Stepwise changes to a minibinder for 2-C-methyl-D-erythritol 2,4-cyclodiphosphate synthase

The target is 2-C-methyl-D-erythritol 2,4-cyclodiphosphate synthase from Actinomycetota.

Target sequence: MRVSWGFDAHRLGGAPPVLLAGVMVDSARGVVATSDGDLVAHAVADAVLGAAGLGDLGTHFPSSDPQWAGADSMDLLRSVVSMCSDIEVSFVDVTVIAQDVRVAPHREAIRESLATALRIDVGQVSVKATTTDGMGALGAGEGIAATAVVTAS

Starting binder sequence: MDVEELVEEMLDRVLEEAGLADVDDASRRIIREVVQSVVRLVLRSIDDEDDIEDALRRLEERMVRKFSSMGLGSSSD

Predicted structure:
């Protein structure tokens, strides 16, 4: 049994939409990012790489490399899953940390999207949200973050 | 050991080693949520005490590396 962890955070303010695991959860807001800003896809990919002993997302897909500008983060996650074929993900626990982006109405769609990308059952994916108690996230200003914990064999 | 005690001890180590001992309250709460989610999943998923300690140690090192790289602890970052 291996356990690994991934994390991603972005400032709000970029071009719409906010995507979480490819699901449009907010059509009016965006994230400031060089990719599509899908922080759930990023956090999960980061955790899967760690579980496979392959480092982290930034090593494999550096934001400084222009070939990843505007990248579809769910495609990156699927590539990571293919790179990590010697492990089998058994459980994924995602927490989205946001003040004003409403995750709860989209939770089932996010779970299904991650399960499909990871090639596991939806029952092996947990998604929840929490708030920052009215304060800005991860410093000054409004932000959004995701953490993912992954178990694998 | 009490889950809350494990979370607080791990949080303190992560913050200190990442250079975030003086980080703002909102960021500290977010990092606490992250540590708590990790500790709870490890304790729910792993029965062997030595394997739990090993998993938490490896995850702590990964968190320190990640949070250090984000520049949260410096006013210049």
């Amino acid at each position: 049994m291996r356990v690994s962890w991934g994390f991603d955070a972005h400032r709000l303010g970029g071009a719409p939409p906010v995507l979480l695991a490819g699901v449009m959860v907010d059509s009016a807001r965006g994230v400031v990012a060089t990719s599509d800003g899908d922080l759930v896809a990023h956090a999960v990919a980061d955790a899967v790489l760690g579980a496979a002993g392959l480092g982290d997302l930034g090593t494999h897909f550096p934001s400084s490399d222009p070939q990843w500008a505007g990248a579809d983060s769910m495609d990156l996650l699927r590539s990571v899953v293919s790179m990590c074929s010697d492990i089998e993900v058994s459980f994924v626990d995602v927490t989205v940390i946001a003040q004003d982006v409403r995750v709860a109405p989209h939770r089932e769609a996010i779970r299904e999207s991650l399960a499909t990308a990871l090639r596991i059952d939806v029952g092996q994916v947990s998604v929840k949200a929490t708030t920052t108690d009215g304060m800005g996230a991860l410093g000054a200003g409004e932000g959004i973050a995701a953490t993912a914990v992954v178990t694998a064999s | 050991m009490d889950v809350e005690e494990l979370v607080e001890e791990m949080l303190d180590r992560v913050l200190e080693e990442a250079g975030l001992a003086d980080v703002d309250d909102a960021s500290r709460r977010i990092i606490r949520e992250v540590v708590q989610s990790v500790v709870r999943l490890v304790l729910r998923s792993i029965d062997d005490e030595d394997d739990i300690e090993d998993a938490l140690r490896r995850l702590e090192e990964r968190m320190v590396r990640k949070f250090s790289s984000m520049g949260l602890g410096s006013s210049s970052d």

All structures and effects on binding are computed estimates that have not been tested experimentally.

1. The binder changes S to G at position 27 and F to R at position 67. In this variant, the predicted interaction is greatly weakened relative to the starting design, which remains the working design. S27 only grazes target L138, whereas F67 packs against target W5 and F7. The variant cannot be placed reliably, but a charge beside those rings and a helix-loosening glycine are both plausible costs.

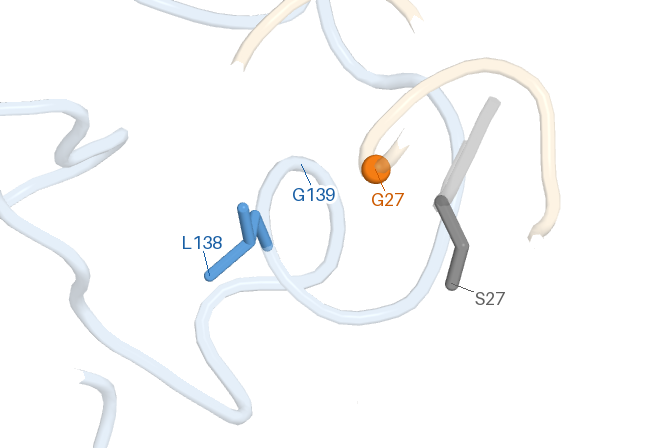
S to G at position 27 near target L138 and G139, with the old side chain gray, the new one orange and target residues blue. In every panel, a dashed line is a polar contact in that particular model; the description keeps to bonds found in a majority of the models.

2. With V to F at position 38 and M to F at position 70, predicted binding is much weaker than for the working design. V38 fits against target W5 and V149, and M70 against target F7. No dependable binding mode emerges, perhaps because one or both new rings lack room.

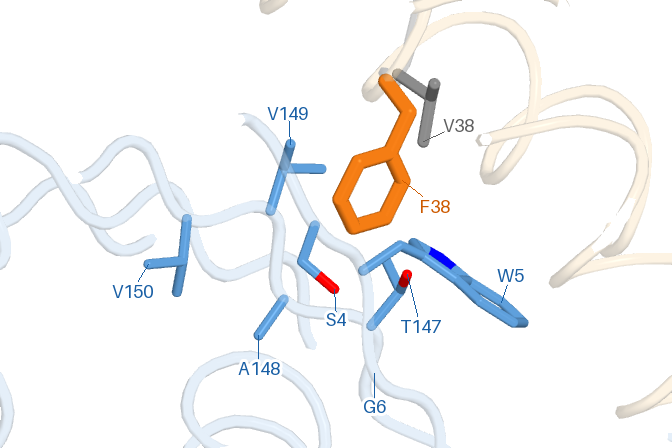
V to F at position 38, laid onto the earlier design's pose, near target W5, T147 and V149.

3. When D to Y at position 24, R to L at position 29 and I to F at position 30 are introduced, the modeled complex is weaker. Position 24 stays clear of the target. Position 29 trades a salt bridge with target D133 for packing on M135, while F30 keeps target I97 and L138 and exchanges T132 for F7. Binder L72 also leaves target L138. The cost cannot be assigned to one change.

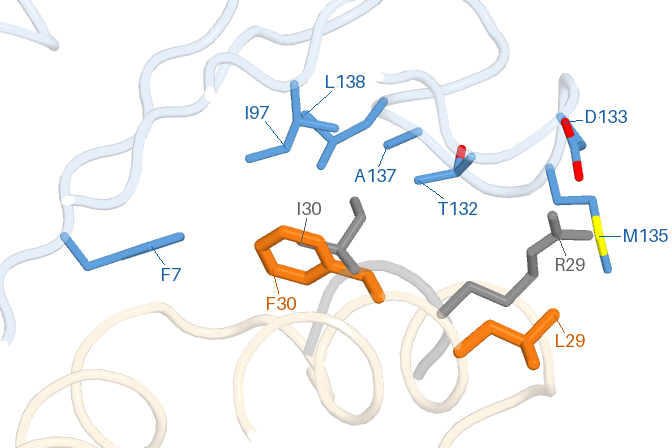
I to F at position 30 and R to L at position 29, near target F7, I97, D133, M135 and L138.

4. Changing I to V at position 30, E to D at position 33 and L to R at position 72 seems to hurt predicted binding. I30 and L72 both pack on target L138, and E33 brushes target T130. The variant's placement is uncertain, though a shorter side chain at 30 and a charge at 72 could each leave that leucine less well covered.

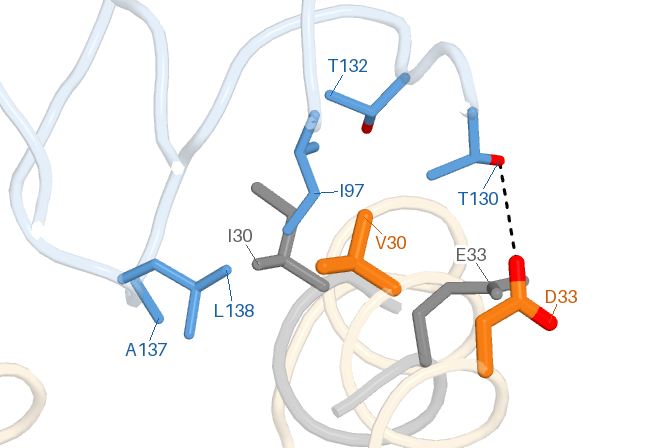
I to V at position 30 and E to D at position 33, near target I97, T130, T132 and L138.

5. Once E to R at position 33 and F to I at position 67 are made, the predicted interaction is severely undermined. The first reverses a charge beside target T130, and the second removes the ring that meets target W5 and F7. Without a reliable model of the complex, either could be responsible.

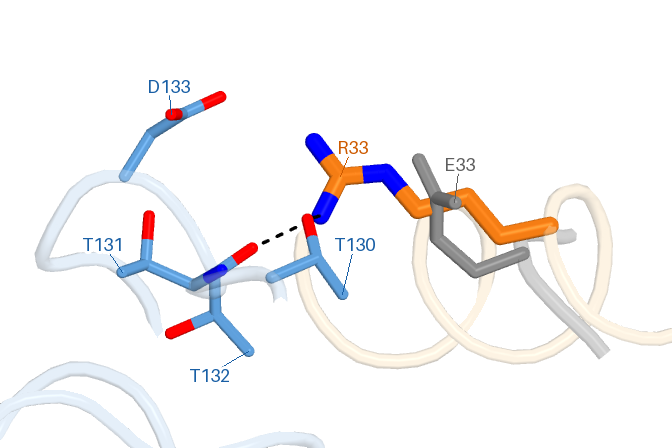
E to R at position 33, near target T130 through D133.

6. For S to Y at position 27 and R to N at position 62, predicted affinity declines from the working design. S27 has little contact to lose. R62, however, packs on target W5, forms a salt bridge with D46 and hydrogen-bonds to the target backbone at W5, D46 and G55. The new arrangement is unresolved, but a short, neutral asparagine is unlikely to reproduce that network.

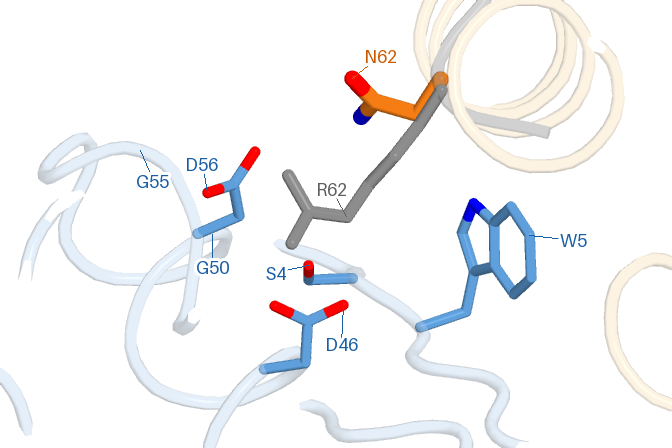
R to N at position 62, near target W5, D46 and G55.

7. In the variant with R to L at position 29 and S to G at position 45, the predicted interaction is roughly preserved, and the working design stands. L29 packs on target T132 instead of pairing with D133, and position 45 remains marginal near target M1. The binder shifts, moving its I30 from target I97 and L138 to F7 and A145. The salt bridge thus appears dispensable, at least with this rearrangement.

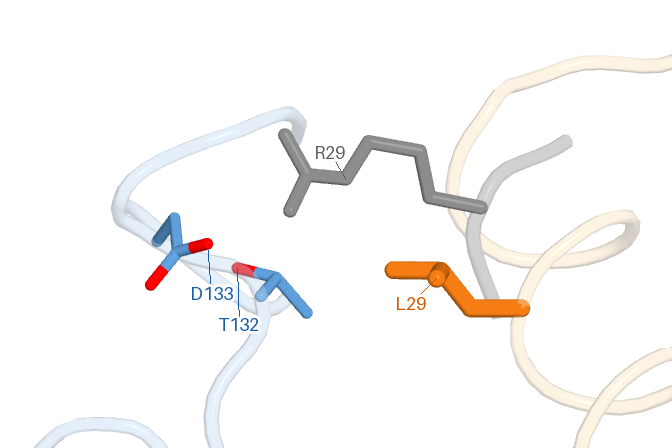
R to L at position 29, near target T132 and D133.

8. With E to I at position 33 and S to A at position 45, predicted binding is much stronger, and this becomes the working design. Where glutamate barely reached target T130, isoleucine packs on both T130 and I97, and binder I30 moves from I97 to F7. A45, like the serine, only skims target M1 and T151. A nonpolar side chain probably suits the strand surface at I97 better than a carboxylate, although alanine may also contribute by stabilizing the helix.

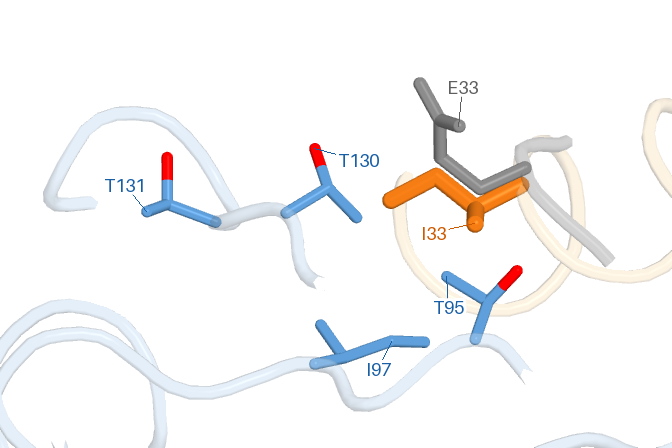
E to I at position 33, near target T95, I97 and T130.

9. When S to T at position 37 and M to F at position 63 are introduced, the modeled complex is far weaker. S37 lightly touches target T147 and V149, and M63 rests on target W5. No trustworthy pose is obtained. A rigid ring may fit W5 less well than flexible methionine, or the branched threonine may disturb its helix.

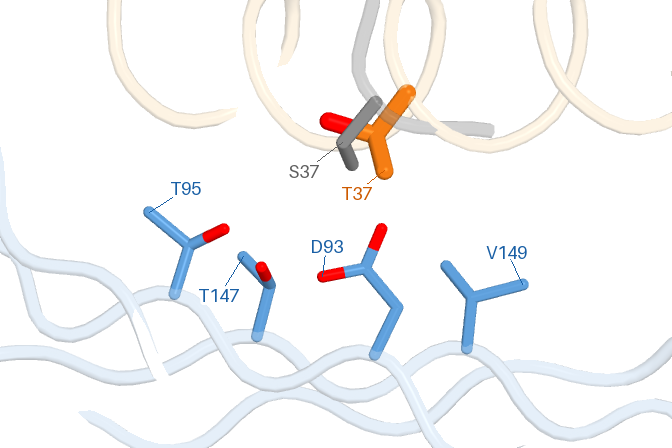
S to T at position 37, near target D93, T147 and V149.

10. Changing V to L at position 34 and M to V at position 70 seems to hurt predicted binding badly. L34 retains target W5 and T147, but both positions lose target F7. Binder R62 and K66 also lose hydrogen bonds to the target backbone at G55 and F7, respectively. Despite a new bond from binder S37 to target D93, the larger leucine or shorter valine may unsettle the fit around the aromatic pair.

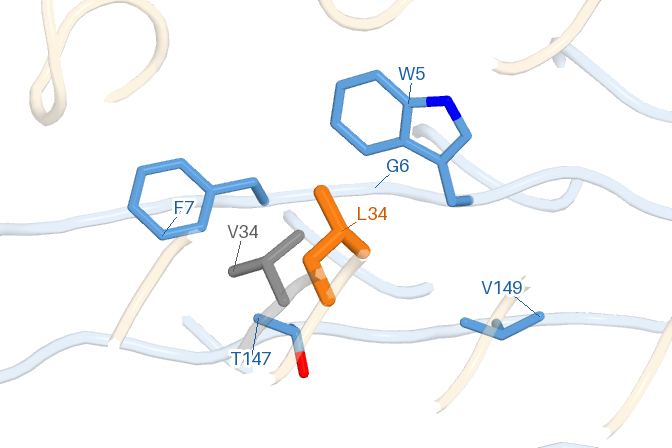
V to L at position 34, near target W5, F7 and T147.

11. Once K to V at position 66 and F to Y at position 67 are made, the predicted interaction is sharply undermined. Both original residues pack on target W5 and F7, and K66 also hydrogen-bonds to the F7 backbone. The variant has no well-defined placement. Valine cannot supply that side-chain bond, and tyrosine may push a hydroxyl into nonpolar surroundings.

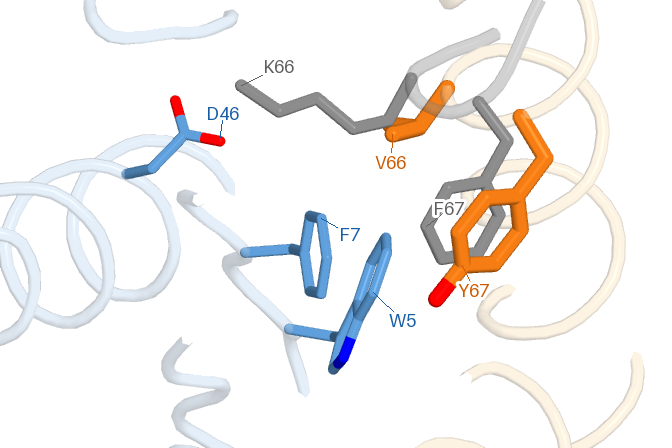
K to V at position 66 and F to Y at position 67, near target W5, F7 and D46.

12. For D to T at position 25 and L to S at position 59, predicted affinity falls steeply. T25 turns a glancing contact with target M135 into packing, but S59 gives up leucine's contacts with target V3 and S4 and scarcely reaches W5. Binder R62 loses its salt bridge and hydrogen bond to target D46, suggesting that L59 helps seat this part of the third helix.

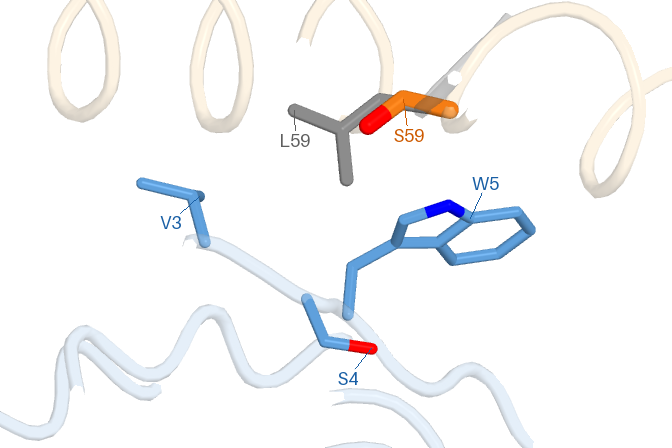
L to S at position 59, near target V3, S4 and W5.

13. In the variant with R to K at position 29 and S to H at position 37, the predicted interaction is strengthened, and both changes enter the working design. K29 keeps the salt bridge with target D133. Whereas serine hardly reached the target's sheet, H37 hydrogen-bonds to D93, its backbone and T147, and packs on D93, V94, T147, A148 and V149. Histidine is the likelier source of the gain, since its flat, polar ring suits this mixed surface.

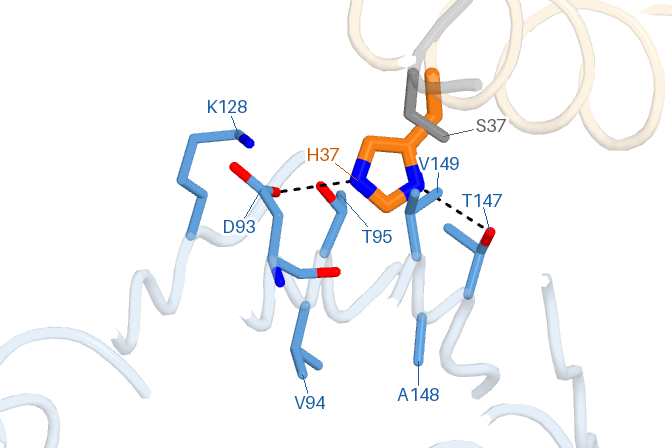
S to H at position 37, near target D93, V94, T147, A148 and V149.

14. With D to E at position 25, H to A at position 37 and A to L at position 45, predicted binding is much weaker. Position 25 stays at the fringe of target M135, and L45 gains packing on target M1 and T151 while binder V42 and I46 leave target V3. A37 loses all of histidine's hydrogen bonds and close packing. This supports a central role for H37, without isolating it.

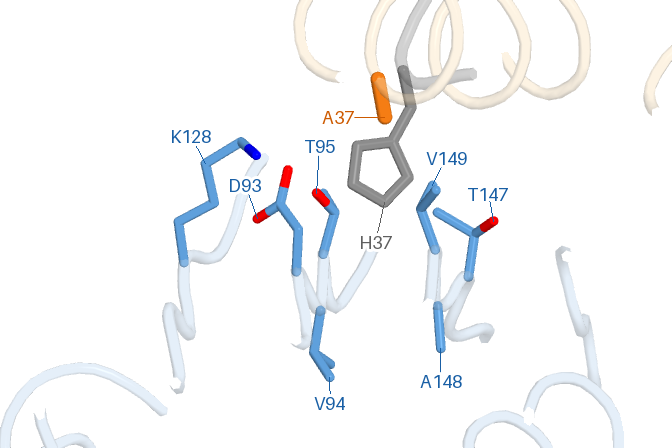
H to A at position 37, near target D93, T95, T147 and V149.

15. When M to L at position 1, V to A at position 34 and L to V at position 41 are introduced, the modeled complex is tighter and becomes the working design. Binder position 1 makes no lasting contact. A34 keeps target W5 but loses F7 and T147, and V41 keeps target D93 and V149 but loses F91. Elsewhere, binder I30 gains target F7, L59 gains W5, and R62 adds a hydrogen bond to S4. The smaller side chains may let the helices settle more favorably.

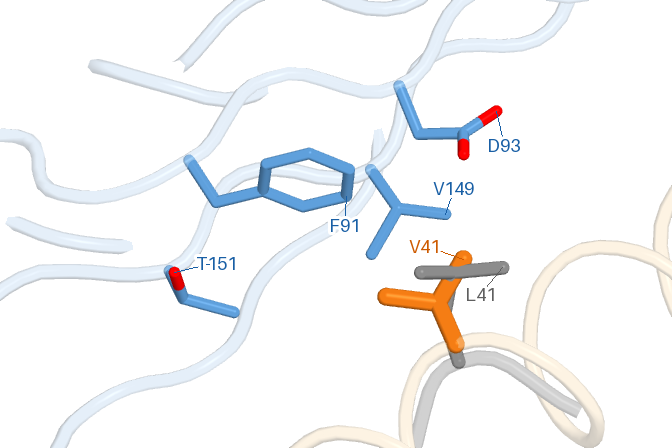
L to V at position 41, near target F91, D93 and V149.

16. Changing V to T at position 41 and R to N at position 44 seems to hurt predicted binding. T41 keeps target V149 but no longer packs on D93, and N44 loses arginine's slight contact with that aspartate. Binder R62 also loses its bond to target S4. Added polarity beside V149 or the removal of positive charge near D93 could explain the decline.

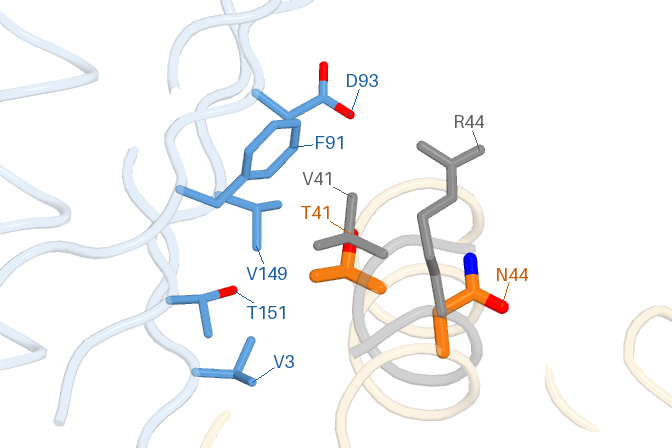
V to T at position 41 and R to N at position 44, near target F91, D93 and V149.

17. Once E to Q at position 4 and E to D at position 8 are made, the predicted interaction is essentially preserved, and neither is retained. Both lie on the binder's first helix and make no steady target contact before or after.

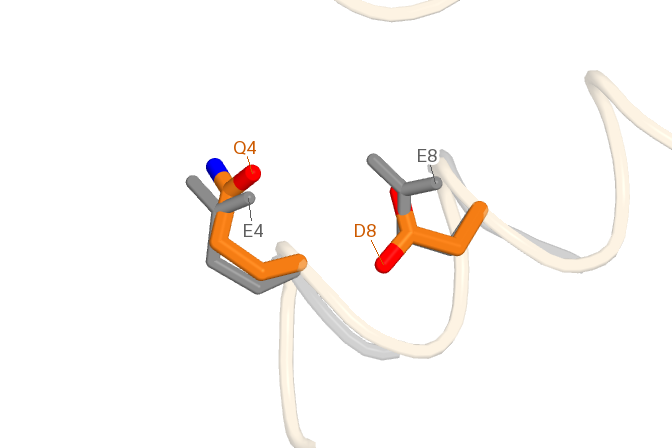
E to Q at position 4 and E to D at position 8, with no target residue close enough to draw.

18. For K to Y at position 66 and F to M at position 67, predicted affinity shows no real departure from the working design, which is kept. Y66 maintains the packing on target W5 and F7 and the bond to the F7 backbone, but lacks lysine's salt bridge with D46. M67 has no steady target contact, and binder M70 leaves target F7. The tyrosine ring may compensate for these losses.

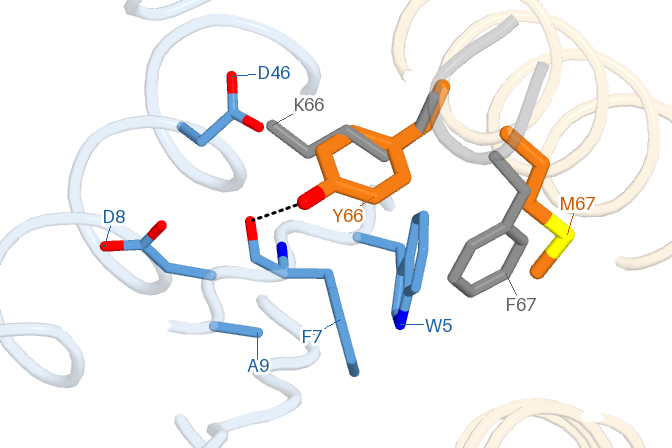
K to Y at position 66 and F to M at position 67, near target W5, F7 and D46.

The best design is that of step 15, which also carries the changes from steps 8 and 13. Its interface is modeled with confidence, and its predicted binding is much stronger than at the start.

Final binder sequence: LDVEELVEEMLDRVLEEAGLADVDDASRKIIRIAVQHVVRVVLRAIDDEDDIEDALRRLEERMVRKFSSMGLGSSSD

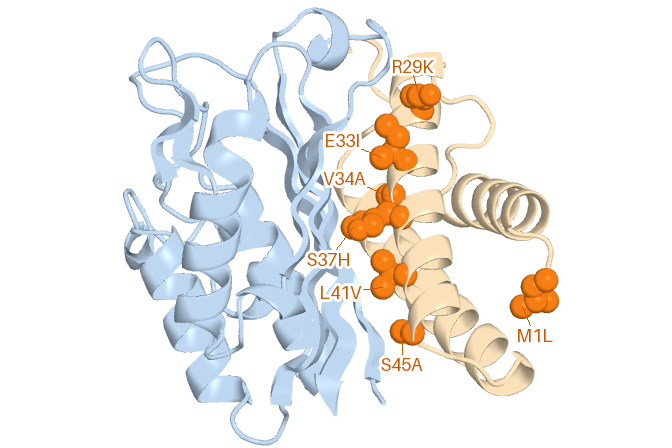
The final complex, with the target pale blue, the binder pale orange and side chains that differ from the start as orange spheres.

The predictions favor a binder whose second and third helices enclose target W5 and F7, using nonpolar side chains at positions 30, 34, 38, 59, 63, 67 and 70. The second helix does best with isoleucine at 33 against target I97 and T130, histidine at 37 bonding to target D93 and T147, and compact residues such as A34 and V41. On the third helix, the models favor arginine at 62 for target D46 and the nearby backbone, and a long hydrogen-bond donor, lysine or tyrosine, at 66. The salt bridges from positions 29 and 66 appear replaceable, as does F67 when Y66 is present.

The models argue against extra bulk at 34, 38 or 63, shortened side chains at 59, 62 or 66, alanine at 37, and charge or added polarity at 41 or 67. Each of these was tried only alongside other changes, so the individual assignments remain inferences.